A nanobody against a Rhodanobacter TIGR03067 protein, swap by swap

The surface this nanobody covered on its target, a TIGR03067 domain-containing protein from Rhodanobacter, was a stretch of largely hydrophobic strands bordered by loops and charged side chains. All structures and binding effects here were computed from models of the interface, and none was measured.

Target sequence: MPHTHDTFAADASARDLAALQGTWEQVDFEENGVANPPDIHGAPGAITVIRGQHFEVRTIEGGLLLEGSFEIDASATPKAITWTDSMGSDAGKPLPAIYTLDGDRFVFIASDEGMPRPQVFRTTQGQTMRSFVRK

Starting nanobody: QVQLQESGGGLVQAGGSLRLSCAASGRTDSINLMAWFRQTPGKEREFVAAIIVRSGSTLYADSVKGRLTISRGNAKNTVSLQMNVLKPDDTAVYYCAAIVVYRAGVQTYWGQGTQVTVSS

Computed backbone of the complex, before any changes:
């Protein structure tokens, strides 16, 4: 018989994966312990599209800025997400992160490859936190 | 984490031309898009032109189509704005911006700006 933990972990992750589907707008940014760095204005607006375990970040005009994949474990405490960009300076590198997902709001904080997964939603050196609202 | 330095601004007569340049330094590996904006006192920054670094695709505000051209320079982290047939209405501080794509998301960095003044 399967362990109860394994069954609930798969169910929780499936529910969060379903809830992550769709289009998100980044609304907050924190990096290296500094929230909302000065002079951030929306240059051509950007959206994040999640489809399956794939993400794309695009301009609202449709230009691709970034894409990649992710895996989640909603049974972890805090809930875990691991991002792998397919392009850019972190291409192919699994970035350990944690997240919260509450209907219309999605927040994650990530470390560099090989560094400890974050445990709190406040950045220190080498960490990036992003907040999104559903579109 | 990204520093942007504009150059090439100045005083020019109406009908004239000017070429702005912007160089990025720092964590430039993740720059995916570079853009020019402009601002007159009392107004919000106005989009002028952008180039997607990977594809070379460009975007322009309607107000500048046909007169202003964004291009990338020889270095992958440098862009230029060729400004032709300049009008007094083009007078503004011109800002370079970089969209840095990093850790599953984006953020924008801005330069200090360069003044363009078009006299009649």
């Amino acid at each position: 018989m399967p362990h109860t933990h394994d069954t609930f972990a798969a169910d929780a992750s499936a529910r969060d994966l379903a809830a992550l589907q769709g289009t998100w707008e980044q609304v907050d940014f924190e990096e290296n312990g500094v929230a909302n760095p000065p002079d951030i204005h929306g240059a051509p607006g950007a959206i994040t599209v999640i489809r399956g375990q794939h993400f794309e970040v695009r301009t609202i005009e449709g230009g691709l800025l970034l894409e990649g994949s992710f895996e989640i474990d909603a049974s972890a405490t805090p809930k875990a997400i691991t991002w792998t960009d397919s392009m850019g300076s972190d291409a192919g590198k699994p970035l350990p992160a944690i997240y919260t997902l509450d209907g219309d709001r999605f927040v994650f904080i990530a470390s560099d490859e090989g560094m400890p997964r974050p445990q709190v939603f406040r950045t220190t050196q080498g960490q990036t936190m992003r907040s999104f609202v559903r579109k | 984490q990204v520093q942007l330095q504009e150059s090439g601004g100045g005083l020019v007569q109406a009908g004239g031309s000017l070429r702005l340049s912007c160089a990025a330094s720092g964590r430039t590996d993740s720059i995916n898009l570079m853009a020019w904006f402009r601002q007159t006192p009392g107004k919000e920054r106005e989009f002028v032109a952008a180039i997607i670094v990977r594809s070379g695709s460009t975007l322009y505000a309607d107000s500048v189509k046909g007169r202003l051209t964004i291009s990338r320079g020889n270095a992958k982290n440098t862009v230029s704005l060729q400004m032709n047939v300049l009008k007094p209405d083009d007078t503004a501080v011109y800002y370079c911006a970089a969209i840095v794509v990093y850790r599953a998301g984006v953020q924008t960095y801005w330069g200090q700006g360069t003044q363009v003044t078009v006299s009649s």

Numbering runs sequentially along each chain, without an antibody scheme. Swapped residues always belong to the nanobody, and their contact partners to the target. Each candidate was built on the best design so far and compared with it.

The first candidate put glutamine in place of Asn32, phenylalanine in place of Tyr102 and isoleucine in place of Val106. Asn32 had hydrogen-bonded to the target's Leu65 backbone, Tyr102 and Val106 had made backbone bonds to Arg130, and Val106 had also contacted Gln26 and Val57. The set was predicted to be neutral and was not kept. Gln32 only grazed the target, but both Arg130 bonds survived, as backbone bonds often do.

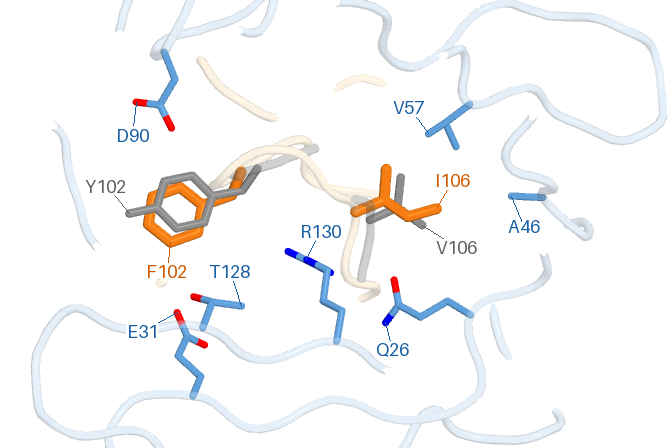
Isoleucine for Val106 and phenylalanine for Tyr102, with old side chains gray, new ones orange, and target residues including Val57 and Arg130 blue. Here and below, any dashes link polar atoms that lie close in one sampled model; the text goes by what most predictions agree on, which may be fewer bonds.

Next came threonine in place of Ala104, a CDR3 residue resting against the target's Phe55 and Trp83. This was predicted to be neutral too, and alanine stayed. Threonine added contact with Phe108 and a backbone bond to Asp85, so the pocket apparently tolerated a little more bulk without rewarding it.

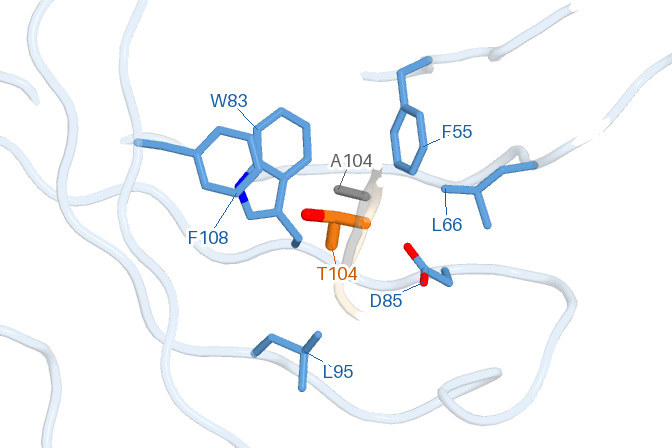
Threonine for Ala104, near target Phe55, Trp83 and Phe108.

Lysine in place of Asn32 revisited the CDR1 contact with Leu65. The swap was predicted to be beneficial and was carried forward. Lysine lay against Leu65 without the hydrogen bond, while the nanobody's Tyr102 and Arg103 both gained contact with the target's Glu31. The benefit may therefore have come indirectly, from how CDR3 settled.

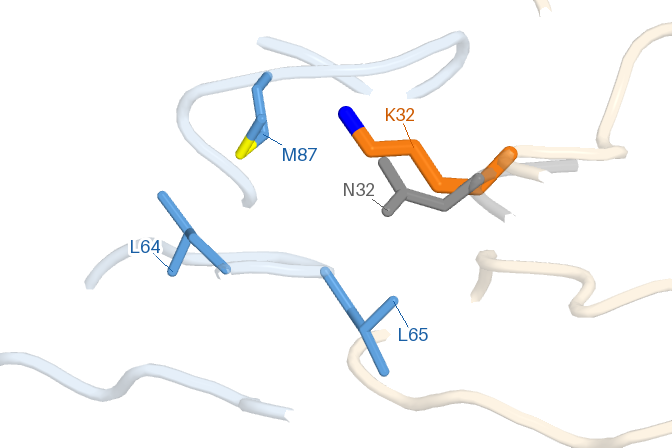
Lysine for Asn32, beside target Leu65 and Met87.

Arginine then went in place of both Val101, which leaned on Leu66, and Gly105, which brushed Leu66 and Arg130. The pair was predicted to be strongly deleterious. No reliable bound arrangement emerged, perhaps because two long, positive side chains could not fit beside a leucine and another arginine.

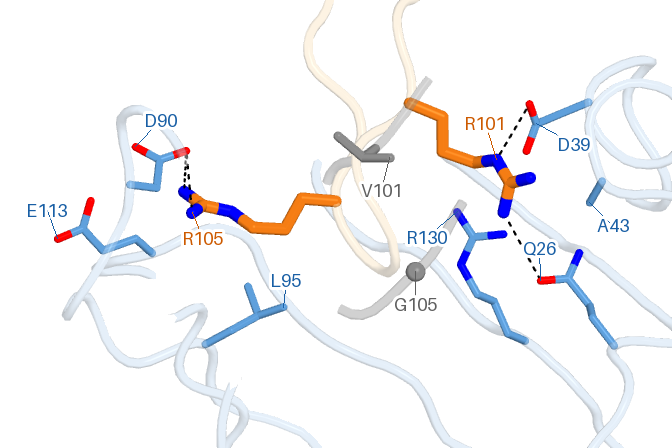
Arginines for Val101 and Gly105, with target Asp90, Leu95 and Arg130.

Another candidate had glycine in place of Arg27, tryptophan in place of Tyr102 and serine in place of Thr108. Arg27 had skimmed the target's Glu31, Tyr102 had hydrogen-bonded to it, and Thr108 had made backbone bonds with His41 and Gly42. Together these were predicted to be deleterious. Neither new residue at 27 or 102 held Glu31, Arg103 lost its salt bridge there, and Ser108 bonded only to His41. Losing Glu31 was a plausible cause, though no swap was isolated.

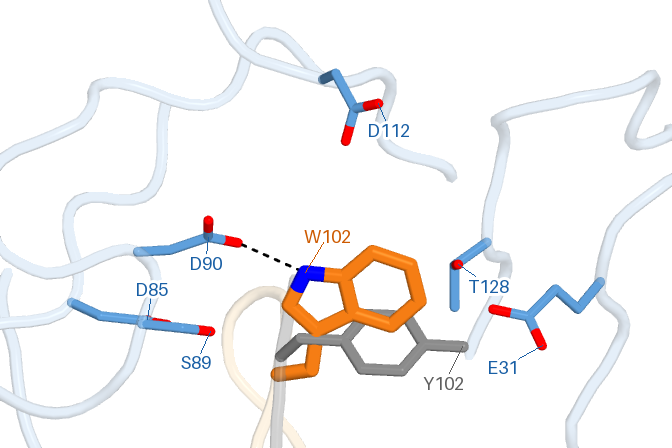
Tryptophan for Tyr102, near target Glu31, Asp90 and Asp112.

Leucine in place of Arg103 came with isoleucine in place of Thr108, the partner of His41 and Gly42. Arg103 had formed salt bridges with Glu31 and Asp112 and hydrogen bonds with Gly126 and Thr128. The prediction was deleterious. Leucine still packed against Leu95 but could not pair with the acids, and Ile108 lost the backbone bonds; either could have mattered.

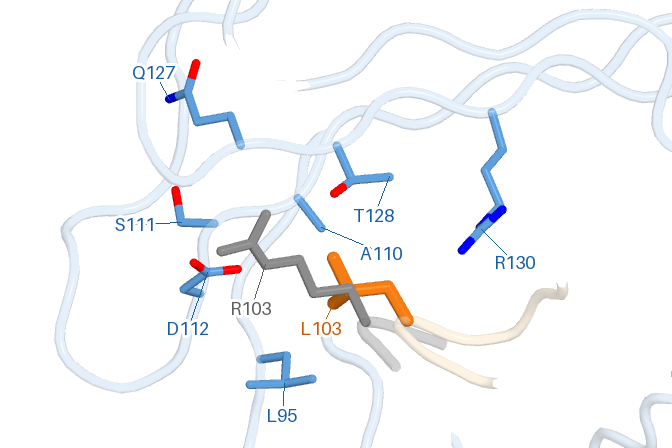
Leucine for Arg103, among target Leu95, Asp112 and Thr128.

Arginine in place of Met34, proline in place of Val101 and leucine in place of Val106 followed. Met34 had made no lasting contact, Val101 had touched Leu66, and Val106 had packed against Ala43, Val57 and Leu65. This combination was predicted to be beneficial, and all three swaps joined the best design so far. Pro101 reached Gly88 as well as Leu66, Leu106 lay against Val57 and Leu65, and Arg34 stayed off the target. Proline may have stiffened the loop while leucine fitted the hydrophobic surface, but the credit could not be divided.

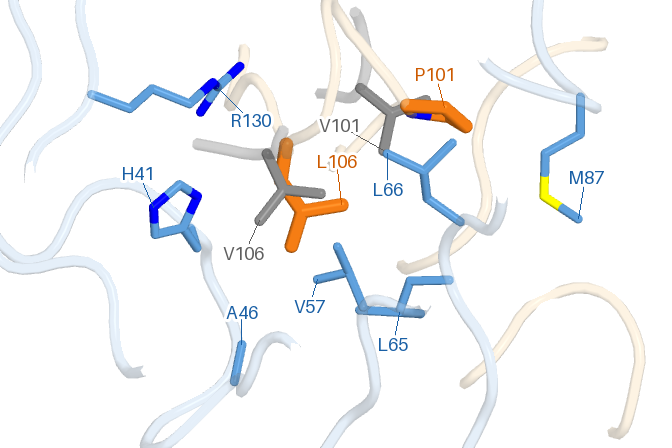
Leucine for Val106 and proline for Val101, by target Val57, Leu65 and Leu66.

Isoleucine in place of Leu106 changed only the shape of the side chain covering Val57 and Leu65. It was predicted to be strongly deleterious. Isoleucine left both for Ala43, and the nanobody's Arg103 lost its bridge to Glu31. Branching next to the backbone, as valine also does, probably suited this version of the loop less well, although isoleucine had been tolerated as part of an earlier set replacing valine.

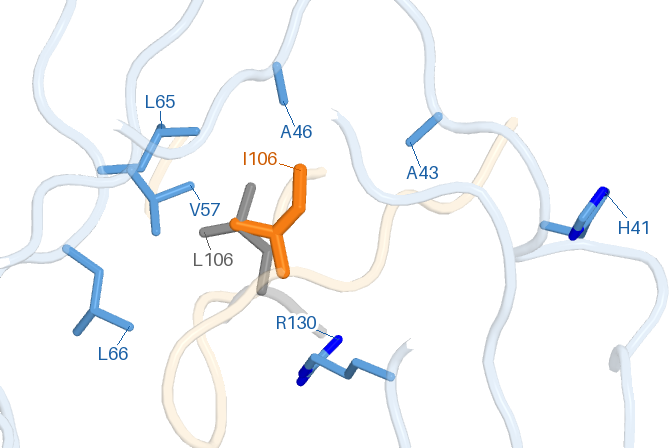
Isoleucine for Leu106, with target Ala43, Val57 and Leu65.

Methionine went in place of Arg103, which still bridged Glu31 and Asp112. On its own, this swap was predicted to be strongly deleterious. Methionine packed against Leu95 and Ala110, but the salt bridges and side-chain hydrogen bonds vanished, and neighboring Tyr102 let go of Glu31. Length without charge seemed insufficient.

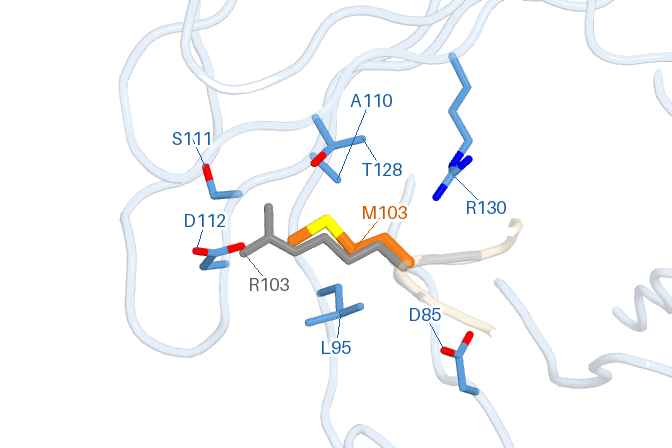
Methionine for Arg103, near target Leu95, Ala110 and Asp112.

Valine in place of Tyr102 replaced the ring that packed against and hydrogen-bonded to Glu31. The predicted effect was strongly deleterious. Valine kept only the backbone bond to Arg130, and the nanobody's Arg103 and Ala104 lost backbone bonds to Asp85. The tyrosine probably helped position its neighbors as well as reaching the acid.

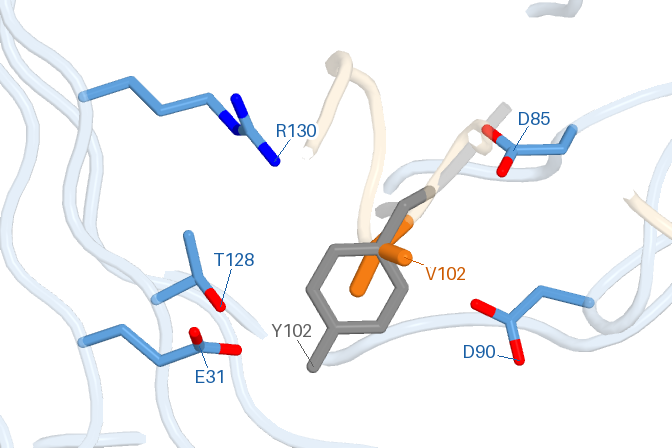
Valine for Tyr102, with target Glu31, Asp85 and Arg130.

The next candidate combined leucine in place of Tyr102, the Glu31 partner, with isoleucine in place of Leu106, on Val57 and Leu65. It too was predicted to be strongly deleterious. Leu102 touched Asp90 instead, Ile106 lost Leu65, and Arg103 gave up Glu31, Gly126 and Thr128. Since the isoleucine had already fared badly alone, this said little about leucine at 102.

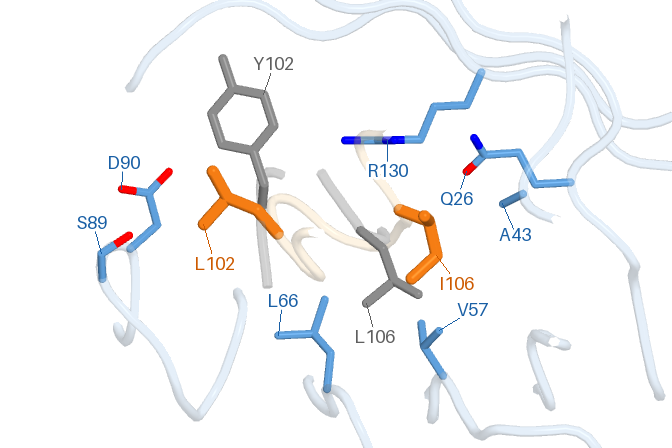
Isoleucine for Leu106 and leucine for Tyr102, near target Val57, Asp90 and Arg130.

Phenylalanine went in place of both Leu59, which touched Thr59 and Glu61 on the target, and Ile99, which touched Gly42, along with glutamate in place of the salt-bridging Arg103. The trio was predicted to be strongly deleterious. The nanobody shifted, Phe59 lost contact, Phe99 met Ala43, and Glu103 sat close to Asp90 and Asp112. Repulsion between like charges was a likely contributor.

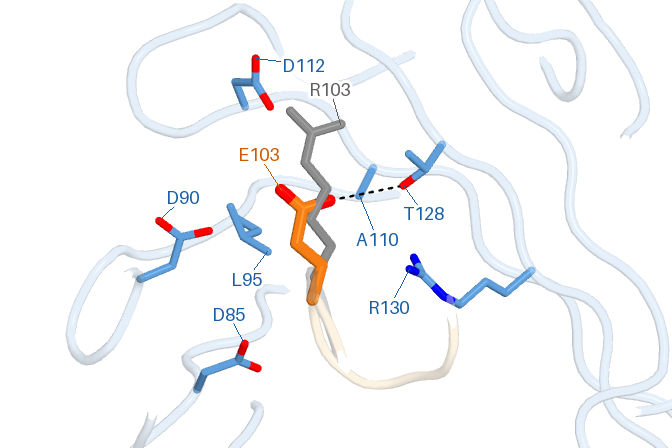
Glutamate for Arg103, near target Asp90 and Asp112.

Leucine in place of Ala35 enlarged a residue with no consistent target contact. This was predicted to be neutral, so alanine remained. Leucine reached Pro44, apparently too small an addition to matter.

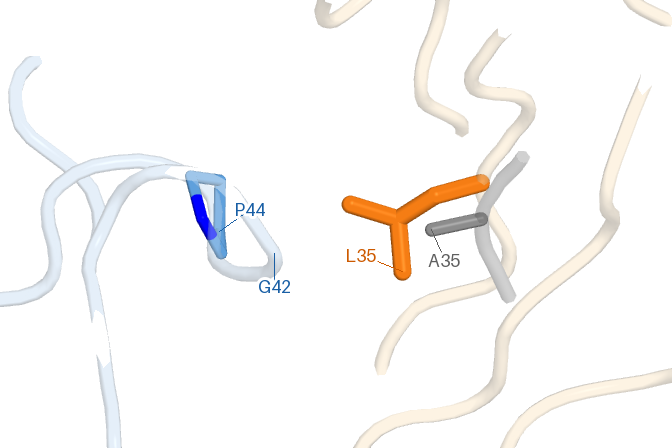
Leucine for Ala35, by target Gly42 and Pro44.

Serine in place of that same Ala35 was paired with lysine in place of Ala104, which sat against Phe55, Trp83 and Phe108. The two were predicted to be deleterious. Serine bonded to the Gly42 backbone, and lysine kept the aromatic contacts, but positions 103 and 104 lost their backbone bonds to Asp85. A long, charged side chain in a hydrophobic pocket seemed the likelier cause.

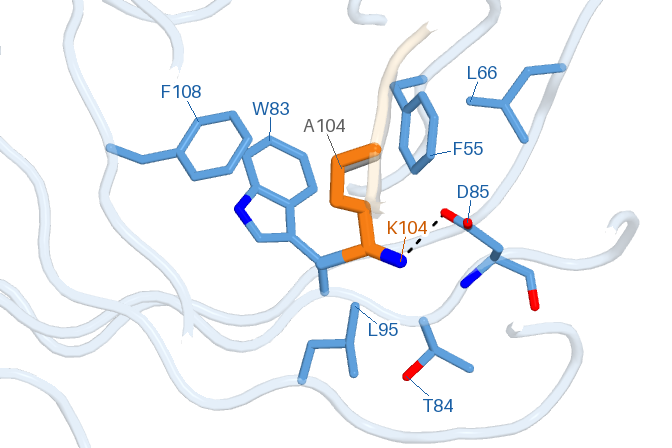
Lysine for Ala104, among target Phe55, Trp83 and Phe108.

Glutamate in place of Gly105 added a side chain where the loop had only brushed Val57, Leu66 and Arg130. It was predicted to be strongly deleterious. Glutamate gained a hydrogen bond to Thr48 and packed against Val57, Arg130 and Phe132, so the contacts did not explain the result. With arginine here also part of a poor candidate, the loop may have needed glycine's small size or flexibility.

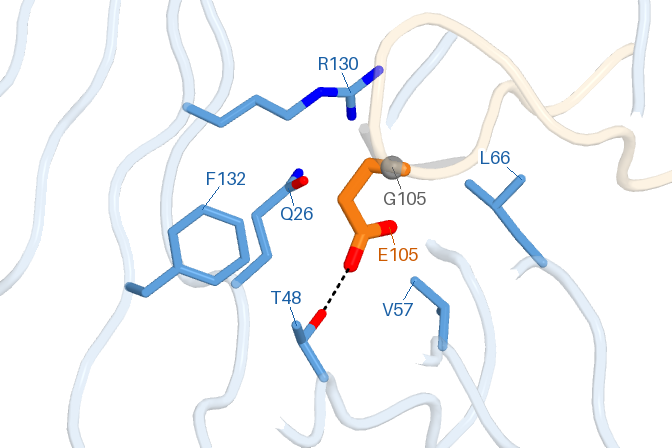
Glutamate for Gly105, with target Thr48, Val57, Arg130 and Phe132.

Aspartate in place of Ser30, which by then had no stable contact, came with valine in place of Ile99, which touched Gly42. The pair was predicted to be beneficial and was kept. Asp30 met Gly88, Val99 touched both Gly42 and Ala43, and the nanobody's Pro101 gained Met87. A closer fit against these loops may have helped, though neither swap was tried alone.

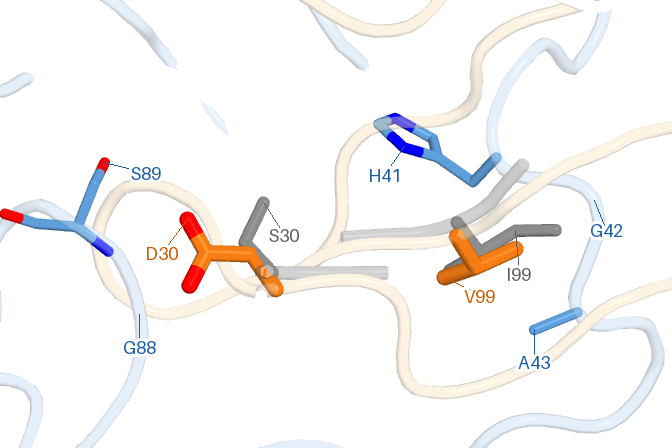
Valine for Ile99 and aspartate for Ser30, near target Gly42, Ala43 and Gly88.

That candidate was the best overall, carrying Asp30, Lys32, Arg34, Val99, Pro101 and Leu106. It was predicted to be far better than the start, with a confidently modelled interface.

Final nanobody: QVQLQESGGGLVQAGGSLRLSCAASGRTDDIKLRAWFRQTPGKEREFVAAIIVRSGSTLYADSVKGRLTISRGNAKNTVSLQMNVLKPDDTAVYYCAAVVPYRAGLQTYWGQGTQVTVSS

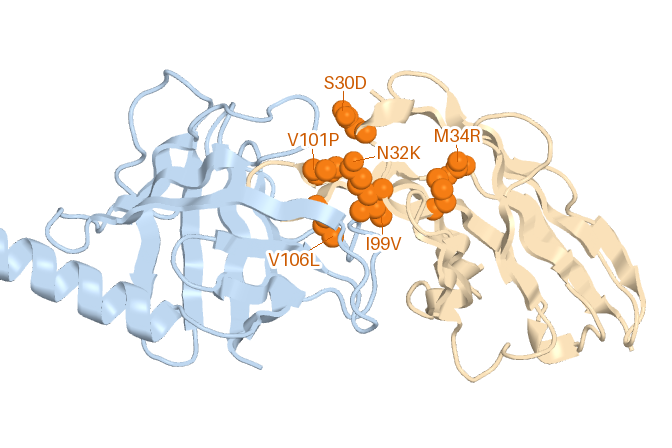
The final complex, with the target pale blue, the nanobody pale orange and changed side chains as orange spheres.

Against this target, the predictions favored an interface carried by CDR3: arginine at 103 to pair with the target's Glu31 and Asp112, tyrosine at 102 to reach Glu31, a small residue at 104 in the aromatic pocket, glycine at 105, and leucine at 106 over Val57 and Leu65, with backbone bonds to Asp85 and Arg130 intact. Lysine at 32 helped alone, while Asp30, Arg34, Val99 and Pro101 had support only in combination. Thr108 held the target's loop from Ile40 to Gly42. The predictions argued against removing or reversing the charge at 103, aliphatic residues at 102, isoleucine replacing Leu106, and charged side chains at 101, 104 or 105.